Side-chain substitutions in a minibinder against an Acetobacteraceae sulfate transporter

The binder covers a mostly helical stretch of the target, a sulfate transporter from Acetobacteraceae, where leucines and alanines lie among charged and polar side chains. The target sequence may represent just one domain of the protein. The binder has 64 residues and forms two helices joined by a loop.

Target: MNPTTRIAAALDAGQDVYQPSREGTVRNVIGTESMRQHVQVRCLLQNDITVKMVDGARALRDLITEQKRQFMADADLYVRSMLALYNANPTGKRGGFNIVSFDDLMKVEFSVTDYRAVDGAVVAAQALVSEVLNDLTDQLEPWVRDLLNNAFNRDEKTGKINVDHLQKLRKVDIPHPKWPDACDAIADSIRIAGSRSYLRFYERESRDKEWRAISLQFSAL

Starting binder: MSERERRRAELAEELRELAEKALRHFQEKLRQLKDGSFSLEENRRIHDEDHRQIEEVIAKLQAV

A model of the two together, with the target as the first chain:
Amino acid sequence: MNPTTRIAAALDAGQDVYQPSREGTVRNVIGTESMRQHVQVRCLLQNDITVKMVDGARALRDLITEQKRQFMADADLYVRSMLALYNANPTGKRGGFNIVSFDDLMKVEFSVTDYRAVDGAVVAAQALVSEVLNDLTDQLEPWVRDLLNNAFNRDEKTGKINVDHLQKLRKVDIPHPKWPDACDAIADSIRIAGSRSYLRFYERESRDKEWRAISLQFSAL
Amino acid sequence: MSERERRRAELAEELRELAEKALRHFQEKLRQLKDGSFSLEENRRIHDEDHRQIEEVIAKLQAV
Repeated sequence: MNPTTRIAAALDAGQDVYQPSREGTVRNVIGTESMRQHVQVRCLLQNDITVKMVDGARALRDLITEQKRQFMADADLYVRSMLALYNANPTGKRGGFNIVSFDDLMKVEFSVTDYRAVDGAVVAAQALVSEVLNDLTDQLEPWVRDLLNNAFNRDEKTGKINVDHLQKLRKVDIPHPKWPDACDAIADSIRIAGSRSYLRFYERESRDKEWRAISLQFSAL
Repeated sequence: MSERERRRAELAEELRELAEKALRHFQEKLRQLKDGSFSLEENRRIHDEDHRQIEEVIAKLQAV
């Protein structure tokens, strides 16, 4: 069989790839159904590959989401099993930990990150800061006055006071008898509102080698 | 060996057996992913049942 005949056969086989089904409908931008026989081939090919890829990504996301839930439960079950085996009680909020395989070639890292929020006790903090501002007036540098005036501003989008701005106040050394009380009130108004946990997985070829992360991000694969 | 120590040893062995079963279920999951027979809902049910059984043993260990 000569090369030209083989090329023609490959092009005919490729025809199935470039000839999408003409049966049925496809949903258009108005939200109604268009007959596939009336839609340009390039549009059908684009639609069909887009749907395939997005449906595949959704299936993978659902699988990864469930597997993450299961691994988080596994980590929790491991800690509780160890506590039970040693007849030990939990001592409070659980921090992060690493676990390794017996051959020291596989590692799981569990990490915890806290979120902070401001509670209603902030009313007292704001009152004390306002008193300090009023008492010291012109004795404060302009940038300090701006910091104190703006620290209790609420984000227009969320309605929440910025925790980092409040913490910055506590680091300013202000010579006022009530400043320690103001700092204490700020500290008391900041609470841990929740936490987020993460899992990371590592492997290495030998104990002499660096850990390599097992990435689940598409861009890193 | 005291009765308490014997009971705890029995529960620790039961814990090990349940963990081994859960590992076998995970290995079957990996096979199902490769051959295309995997069901996410069934996998979730199996995992959760394995964990429930282990939770029972943990509770018994804590009570001894």

All structures and effects described here come from computation, and none has been measured experimentally. Each step makes one or more substitutions in the current lead, meaning the best design so far, and is compared with it. Substitutions always refer to the binder.

Step 1. E55N replaces a glutamate in the second helix that packs against target Arg80 and forms a salt bridge with it. The substitution is predicted to be tolerated, and the starting design remains the lead. Asn55 hydrogen-bonds to the same arginine, while binder Ile58 loses its contact with target Leu77. A neutral polar partner appears to serve Arg80 about as well as a charged one.

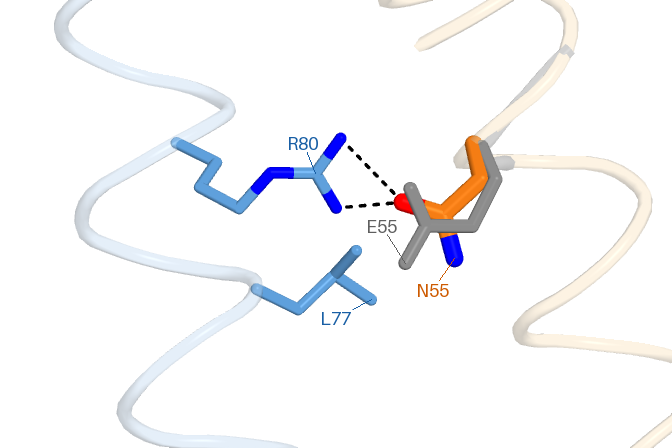
E55N with target Leu77 and Arg80, showing the old side chain in gray, the new one in orange and target residues in blue. Throughout, dashed lines are the polar contacts of just the one model drawn; the text follows the consensus of the predictions, so the two can differ.

Step 2. R4M, L15R, F26M and D48A are made together. On the target, Arg4 grazes Asn87, Leu15 rests on Leu85, Phe26 lies against Phe71, and Asp48 pairs with Arg69. Predicted affinity is far lower, and the variant is dropped. No reliable bound arrangement emerges, so new contacts cannot be assigned. Putting a charge beside a target leucine and removing a salt bridge are both plausible costs, but neither is isolated.

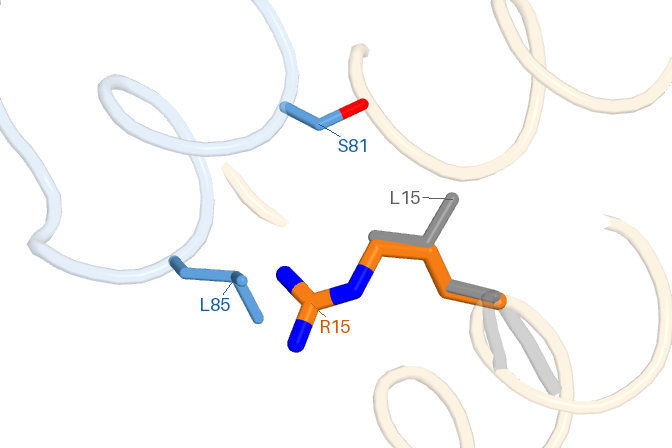
L15R near target Ser81 and Leu85, with the variant superimposed on the earlier design's pose.

Step 3. L40I exchanges isomers at the start of the second helix, where the leucine contacts target Asp62, Leu63 and Glu66. Predicted affinity is essentially unchanged, so the lead stays the same. Ile40 touches the same residues, which suggests that this spot is indifferent to where the aliphatic side chain branches.

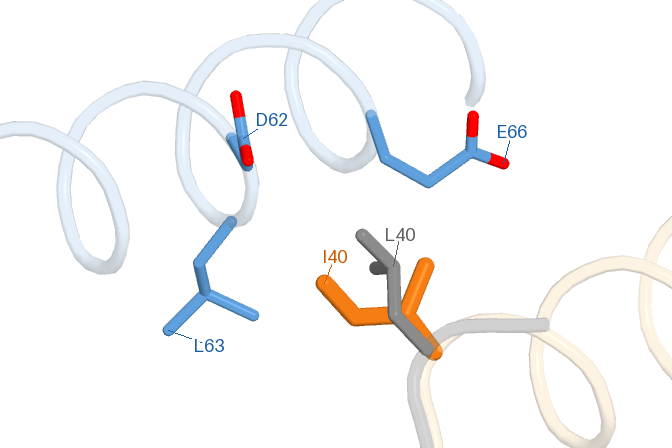
L40I beside target Asp62, Leu63 and Glu66.

Step 4. R4S, K29G and L61Q alter the light touch of Arg4 on target Asn87, the hydrogen bond from Lys29 to target Gln67, and the packing of Leu61 on target Ala84. The set is predicted to be severely damaging and is not kept. The model cannot place this binder with confidence. Glycine may loosen the first helix, and glutamine is a poorer match for an alanine methyl group, though the separate effects are unknown.

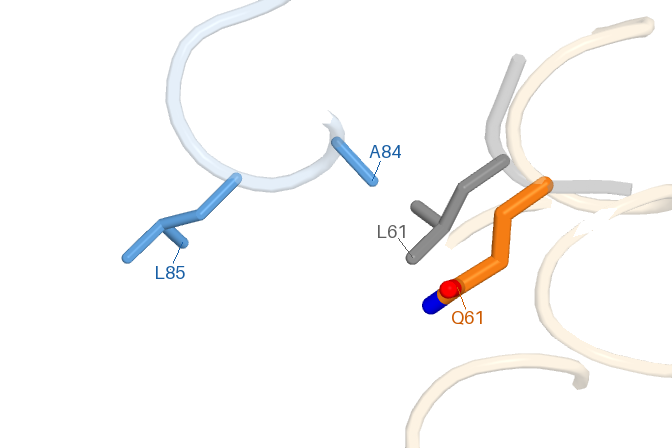
L61Q near target Ala84 and Leu85.

Step 5. E55K reverses the charge of the glutamate paired with target Arg80. This is predicted to be tolerated, with no gain that would displace the current lead. Lys55 gives up the arginine and only brushes target Leu77. Taken with step 1, this implies that the salt bridge adds little, perhaps because water competes for both charges.

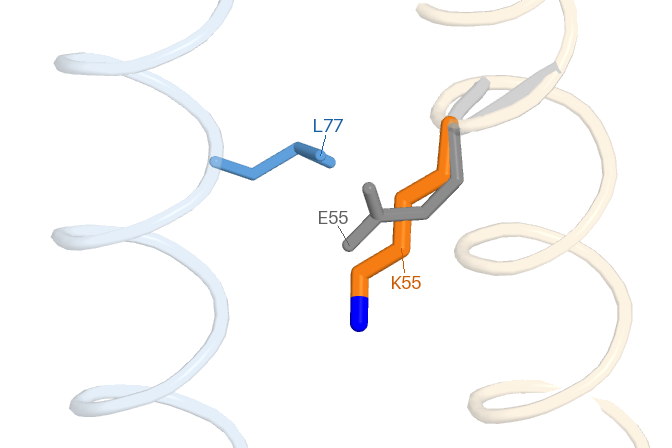
E55K and target Leu77, with the old binder superimposed on the new pose.

Step 6. L15Q, R44Y and E55Q come next. Leu15 contacts target Leu85, Arg44 forms a salt bridge with target Glu66 while lying near the like-charged target Arg69, and Glu55 pairs with target Arg80. The combination has a much lower predicted affinity and is set aside. Its binding mode is unresolved. Since position 55 has accepted other polar residues, the losses at 15 and 44 are the likelier causes.

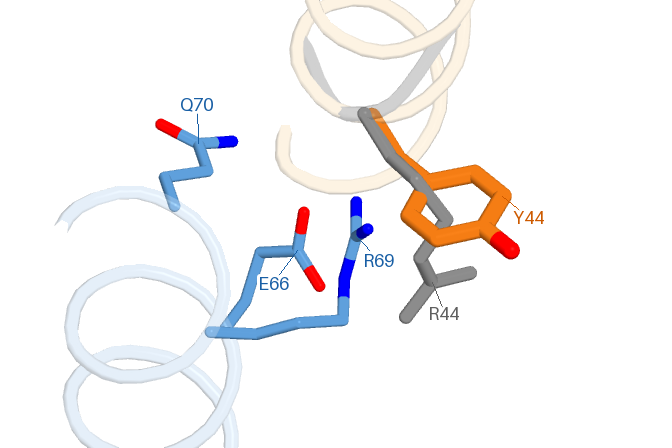
R44Y among target Glu66, Arg69 and Gln70.

Step 7. A12L enlarges a first-helix alanine that only just reaches target Leu85. The substitution is predicted to be damaging, and the lead keeps its alanine. Leu12 does pack on Leu85, and binder Gln62 gains a contact with target Ala84. However, binder Leu15 loses Leu85, and binder Arg8 loses both its hydrogen bond to the Ala84 backbone and its packing on target Asn87. The added bulk seems to displace more useful contacts than it creates.

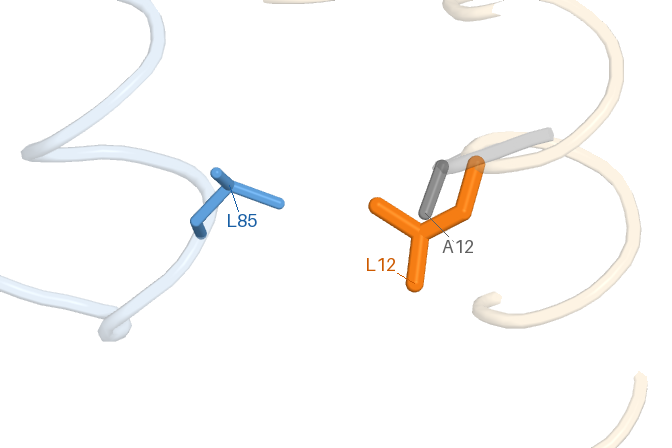
A12L next to target Leu85.

Step 8. R8M, L15G, E55V and I58T span both helices. Arg8 hydrogen-bonds to the backbone of target Ala84 and Leu85 and leans on target Asn87, while Leu15 meets target Leu85. Glu55 pairs with target Arg80, and Ile58 lies across target Leu77, Arg80 and Ser81. Predicted affinity falls sharply, and the lead is unchanged. No dependable complex is obtained. Methionine cannot donate arginine's hydrogen bonds, and glycine and threonine offer less nonpolar surface, so several losses may add up.

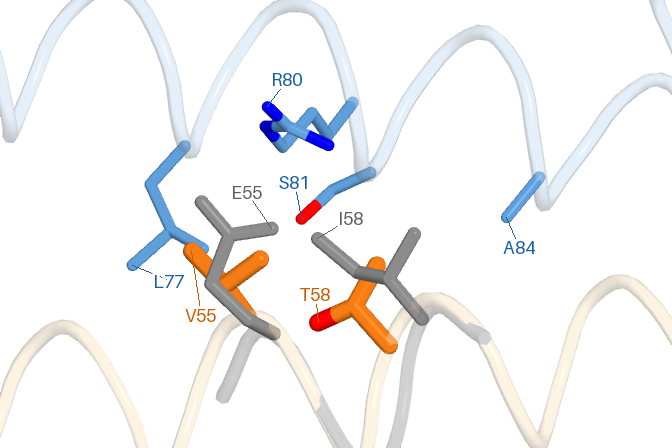
I58T and E55V near target Leu77, Arg80, Ser81 and Ala84.

Step 9. R8M, L15Q, H47L and E55Q again involve the backbone hydrogen bonds of Arg8, the contact of Leu15 with target Leu85 and the Glu55 salt bridge, along with His47, which packs on target Gln70. These substitutions are predicted to be strongly damaging, and none is retained. The binder's position is again uncertain. As in step 8, both Arg8 and Leu15 are gone, which points to their grip around target Leu85 without proving its role.

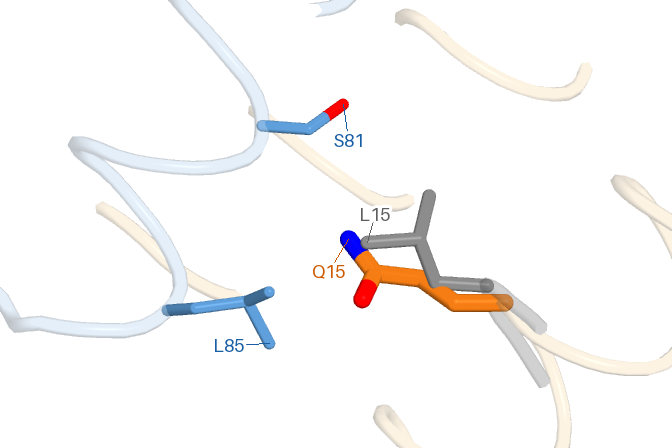
L15Q near target Ser81 and Leu85, with the variant overlaid on the earlier design's pose.

Step 10. A19H changes a first-helix alanine that has no stable contact with the target. It is predicted to be advantageous, and the variant becomes the current lead. His19 packs on target Leu77 and hydrogen-bonds to target Ser81. Binder Leu15 now also reaches Ser81, and binder Ile58 trades target Leu77 for Ala84. Histidine probably suits this gap because its ring offers a flat face to the leucine and a nitrogen to the serine hydroxyl.

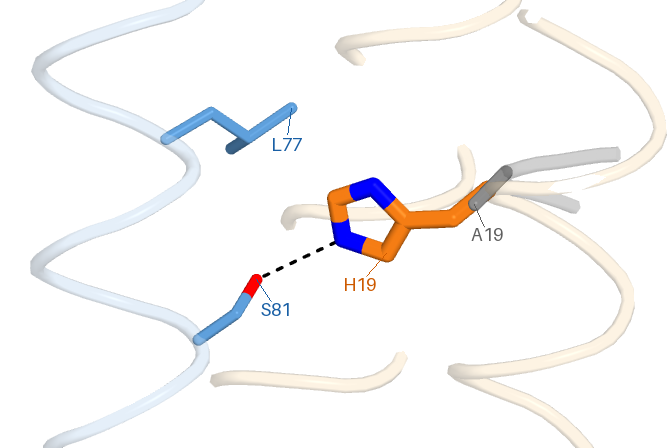
A19H with target Leu77 and Ser81.

Step 11. L33M, E41A, E55N and Q62N are applied to the His19 design. Here Leu33, Glu41 and Gln62 make no persistent target contact, while Glu55 pairs with target Arg80. Predicted affinity is higher, and all four substitutions are carried forward. Ala41 packs on target Asp12, Asn55 hydrogen-bonds to Arg80, and Met33 and Asn62 lightly touch target Leu63 and Ala84, respectively. Removing a negative charge near Asp12 may help, but no single substitution can be credited, and E55N alone was neutral in step 1.

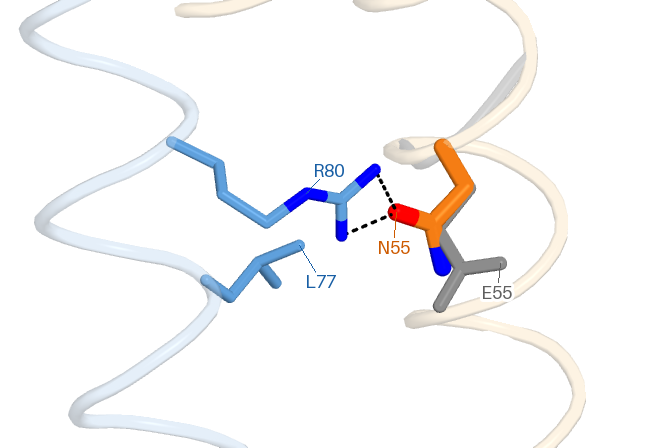
E55N with target Leu77 and Arg80, with the old binder overlaid on the new pose.

Step 12. F26G, L30A and L40I affect Phe26, which packs on target Phe71, Leu30, which has no lasting target contact, and Leu40, which now rests on target Glu66. Together they are predicted to be advantageous and give the new lead. Gly26 and Ala30 make no stable contacts, and Ile40 sits on target Leu63. Binder Met33 and Asn43 engage target Gln67, by packing and a hydrogen bond respectively, and binder Arg8 gains a hydrogen bond to the target Leu85 backbone. Binder His51 stops packing on target Asp74. Smaller side chains may let the helices settle differently, but the contacts do not clearly explain the gain.

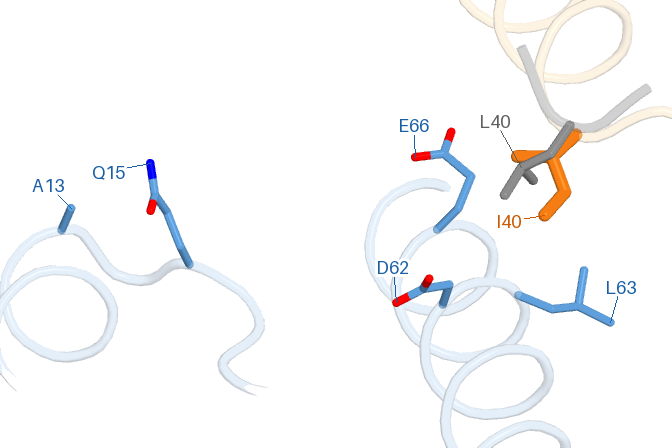
L40I with target Ala13, Gln15, Asp62, Leu63 and Glu66.

Step 13. R4E, K29F and I58V are combined. Arg4 skims target Asn87, Lys29 packs on target Gln67 and hydrogen-bonds to it and to Gln70, and Ile58 covers target Arg80, Ser81 and Ala84. The variant has lower predicted affinity and is not adopted. Glu4 and Phe29 hold no steady contacts, and Val58 scarcely reaches the isoleucine's partners, although binder His51 regains its packing on target Asp74. The lost hydrogen bonds and the shorter reach at 58 could both contribute.

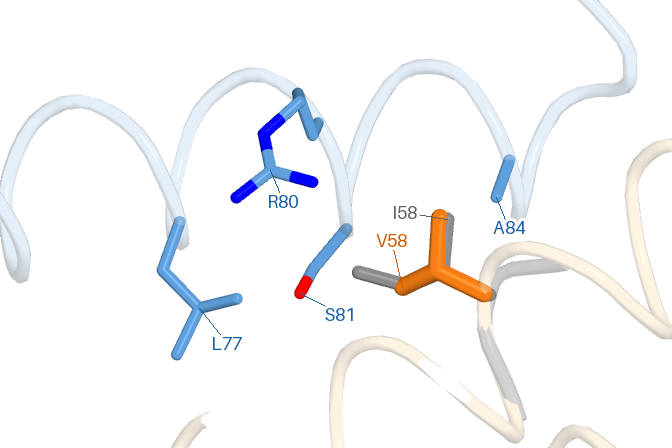
I58V beside target Leu77, Arg80, Ser81 and Ala84.

Step 14. K29P, F38M and I54N replace the lysine bonded to target Gln67 and Gln70, the loop phenylalanine on target Leu63, and the isoleucine on target Leu77. The result is predicted to be highly damaging, so the lead stands. Pro29 and Met38 are out of steady contact, while Asn54 still meets Leu77. Binder Met33 moves from target Gln67 to Leu63, and binder Ile40 and Arg44 pick up packing on target Asp62 and Arg69. Binder Asn43 lets go of Gln67, and binder Ile58 leaves target Ala84. Proline may distort the first helix, and asparagine is a polar partner for a leucine.

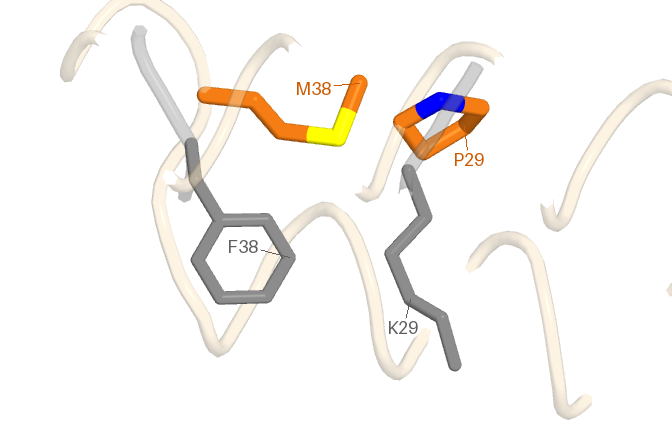
K29P and F38M, with the old binder superimposed on the new pose and no target residue near enough to be drawn.

Step 15. M33S, I40F and H47M change residues that pack on target Gln67, Leu63 and Gln70, respectively. Predicted affinity is markedly lower, and the variant is discarded. Ser33 makes no stable contact, Phe40 lies on target Leu63 and Glu66, and Met47 keeps Gln70. Elsewhere, binder Phe38 loses Leu63, binder His19 loses target Leu77, and binder Arg8 loses its bond to the target Leu85 backbone. The larger ring at 40 may crowd out Phe38, though losses this widespread suggest a shift of the whole binder.

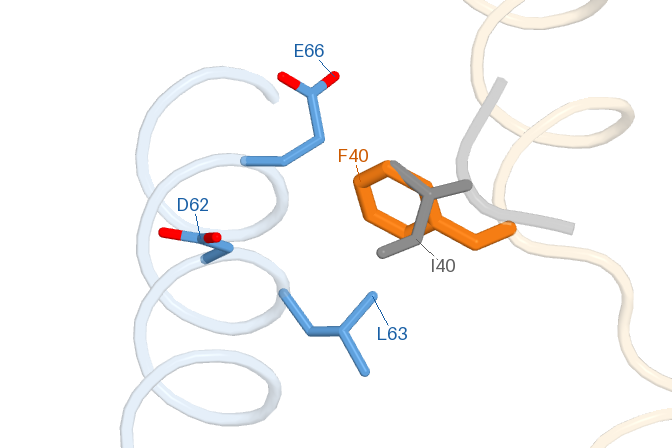
I40F beside target Asp62, Leu63 and Glu66.

Step 16. H19A restores the starting alanine in place of the histidine that contacts target Leu77 and Ser81. The reversion is predicted to be damaging, and His19 stays. Ala19 has no steady partner, and the contacts of binder Leu15 with Ser81 and binder Ile58 with target Ala84 disappear too. This mirrors step 10 and supports a contribution from the histidine itself, probably including better seating of nearby side chains.

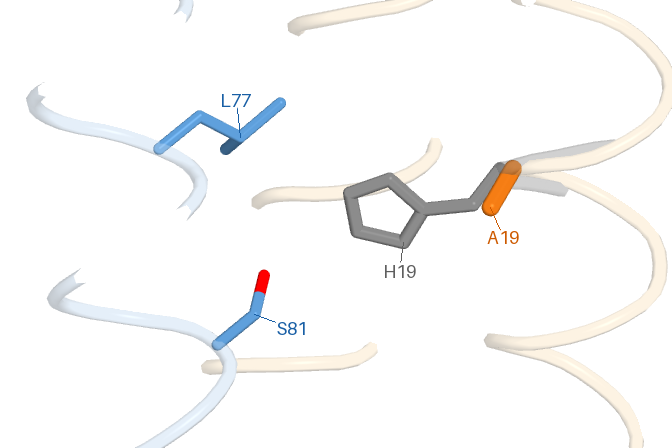
H19A with target Leu77 and Ser81.

Step 17. R4K, F38L, I40P and R44H are introduced together. Arg4 grazes target Asn87, Phe38 and Ile40 pack on target Leu63, and Arg44 pairs with target Glu66 close to Arg69. The set is predicted to be tolerated but does not replace the current lead. Lys4 and Leu38 lack stable contacts, and Pro40 only brushes Leu63. His44 packs on Glu66 and hydrogen-bonds to both Glu66 and Arg69. Binder Asn43 gains a backbone hydrogen bond with target Gln70, while binder Lys29 loses its bond to target Gln67. Relief of the repulsion between arginines may offset the lost packing, and proline is usually easier to accommodate at the start of a helix.

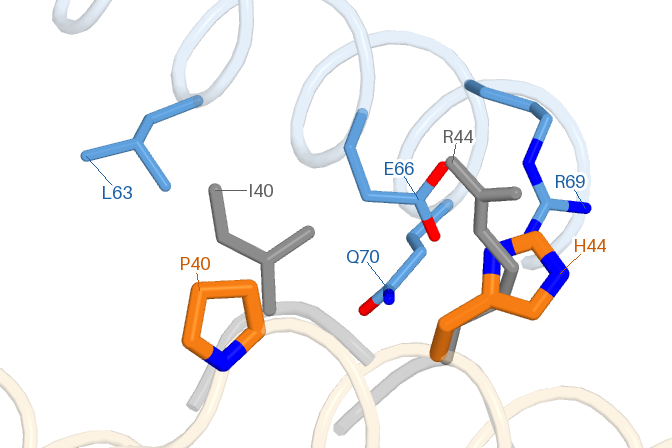
R44H and I40P with target Leu63, Glu66, Arg69 and Gln70.

Step 18. L15H, D48Q, I54L and N55Q alter the packing of Leu15 on target Ser81 and Leu85, the Asp48 salt bridge to target Arg69, the contact of Ile54 with target Leu77, and the Asn55 hydrogen bond to target Arg80. Predicted affinity drops steeply, and the lead is retained. His15 hydrogen-bonds to Ser81 but leaves Leu85. Leu54 keeps Leu77, while Gln48 and Gln55 merely graze Arg69 and Leu77, respectively. Binder His47 gains a hydrogen bond to target Asp74, but binder His19 loses both its partners and binder Arg8 loses the Leu85 backbone. The new histidine may compete with His19 for Ser81, with the lost salt bridge a further possible cost.

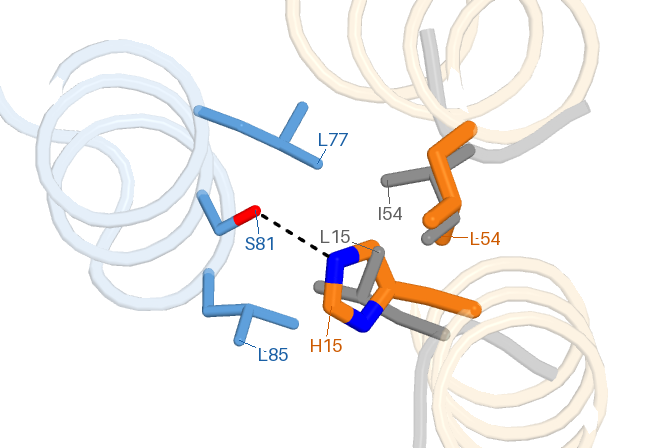
L15H and I54L near target Leu77, Ser81 and Leu85.

The best design overall is the one from step 12, which carries A19H, F26G, L30A, L33M, L40I, E41A, E55N and Q62N. Its predicted affinity is far higher than that of the starting binder, and its interface is modelled with confidence.

Final binder: MSERERRRAELAEELRELHEKALRHGQEKARQMKDGSFSIAENRRIHDEDHRQINEVIAKLNAV

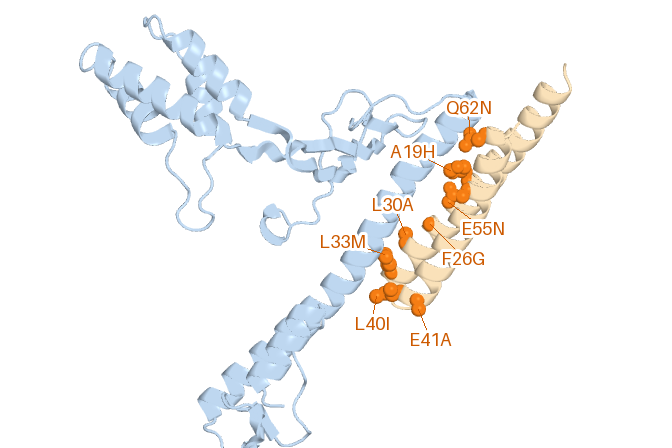
The final complex, with the target in pale blue, the binder in pale orange and side chains that differ from the start as orange spheres.

The predictions favor a binder that covers the target's helical face from Leu63 to Leu85, with the clearest preferences between Leu77 and Leu85. Histidine at binder position 19 has the most direct support, joining packing on target Leu77 with a hydrogen bond to Ser81. Around it, the favored design has aliphatic residues at 15, 54, 58 and 61, an arginine at 8 to bond with the target backbone, and a small residue at 12. Every variant that replaces Leu15 has much lower predicted affinity, although each also carries other substitutions.

Along the polar part of the face, the favored design sets binder Lys29 and Asn43 against target Gln67 and Gln70, binder His47 against Gln70, binder His51 against target Asp74, and binder Asp48 against target Arg69. The evidence for these is less direct. There is more freedom at binder position 55, which accepts glutamate, asparagine or lysine, and at 40, which accepts leucine or isoleucine. Histidine can stand in at 44 as part of a combination, and the contact with target Phe71 appears dispensable. The predictions argue against added bulk at 12 and alanine at 19. More tentatively, they disfavor polar residues or glycine at 15, a shorter side chain at 58, a large aromatic at 40, and the loss of the hydrogen-bonding side chains at 8 and 29.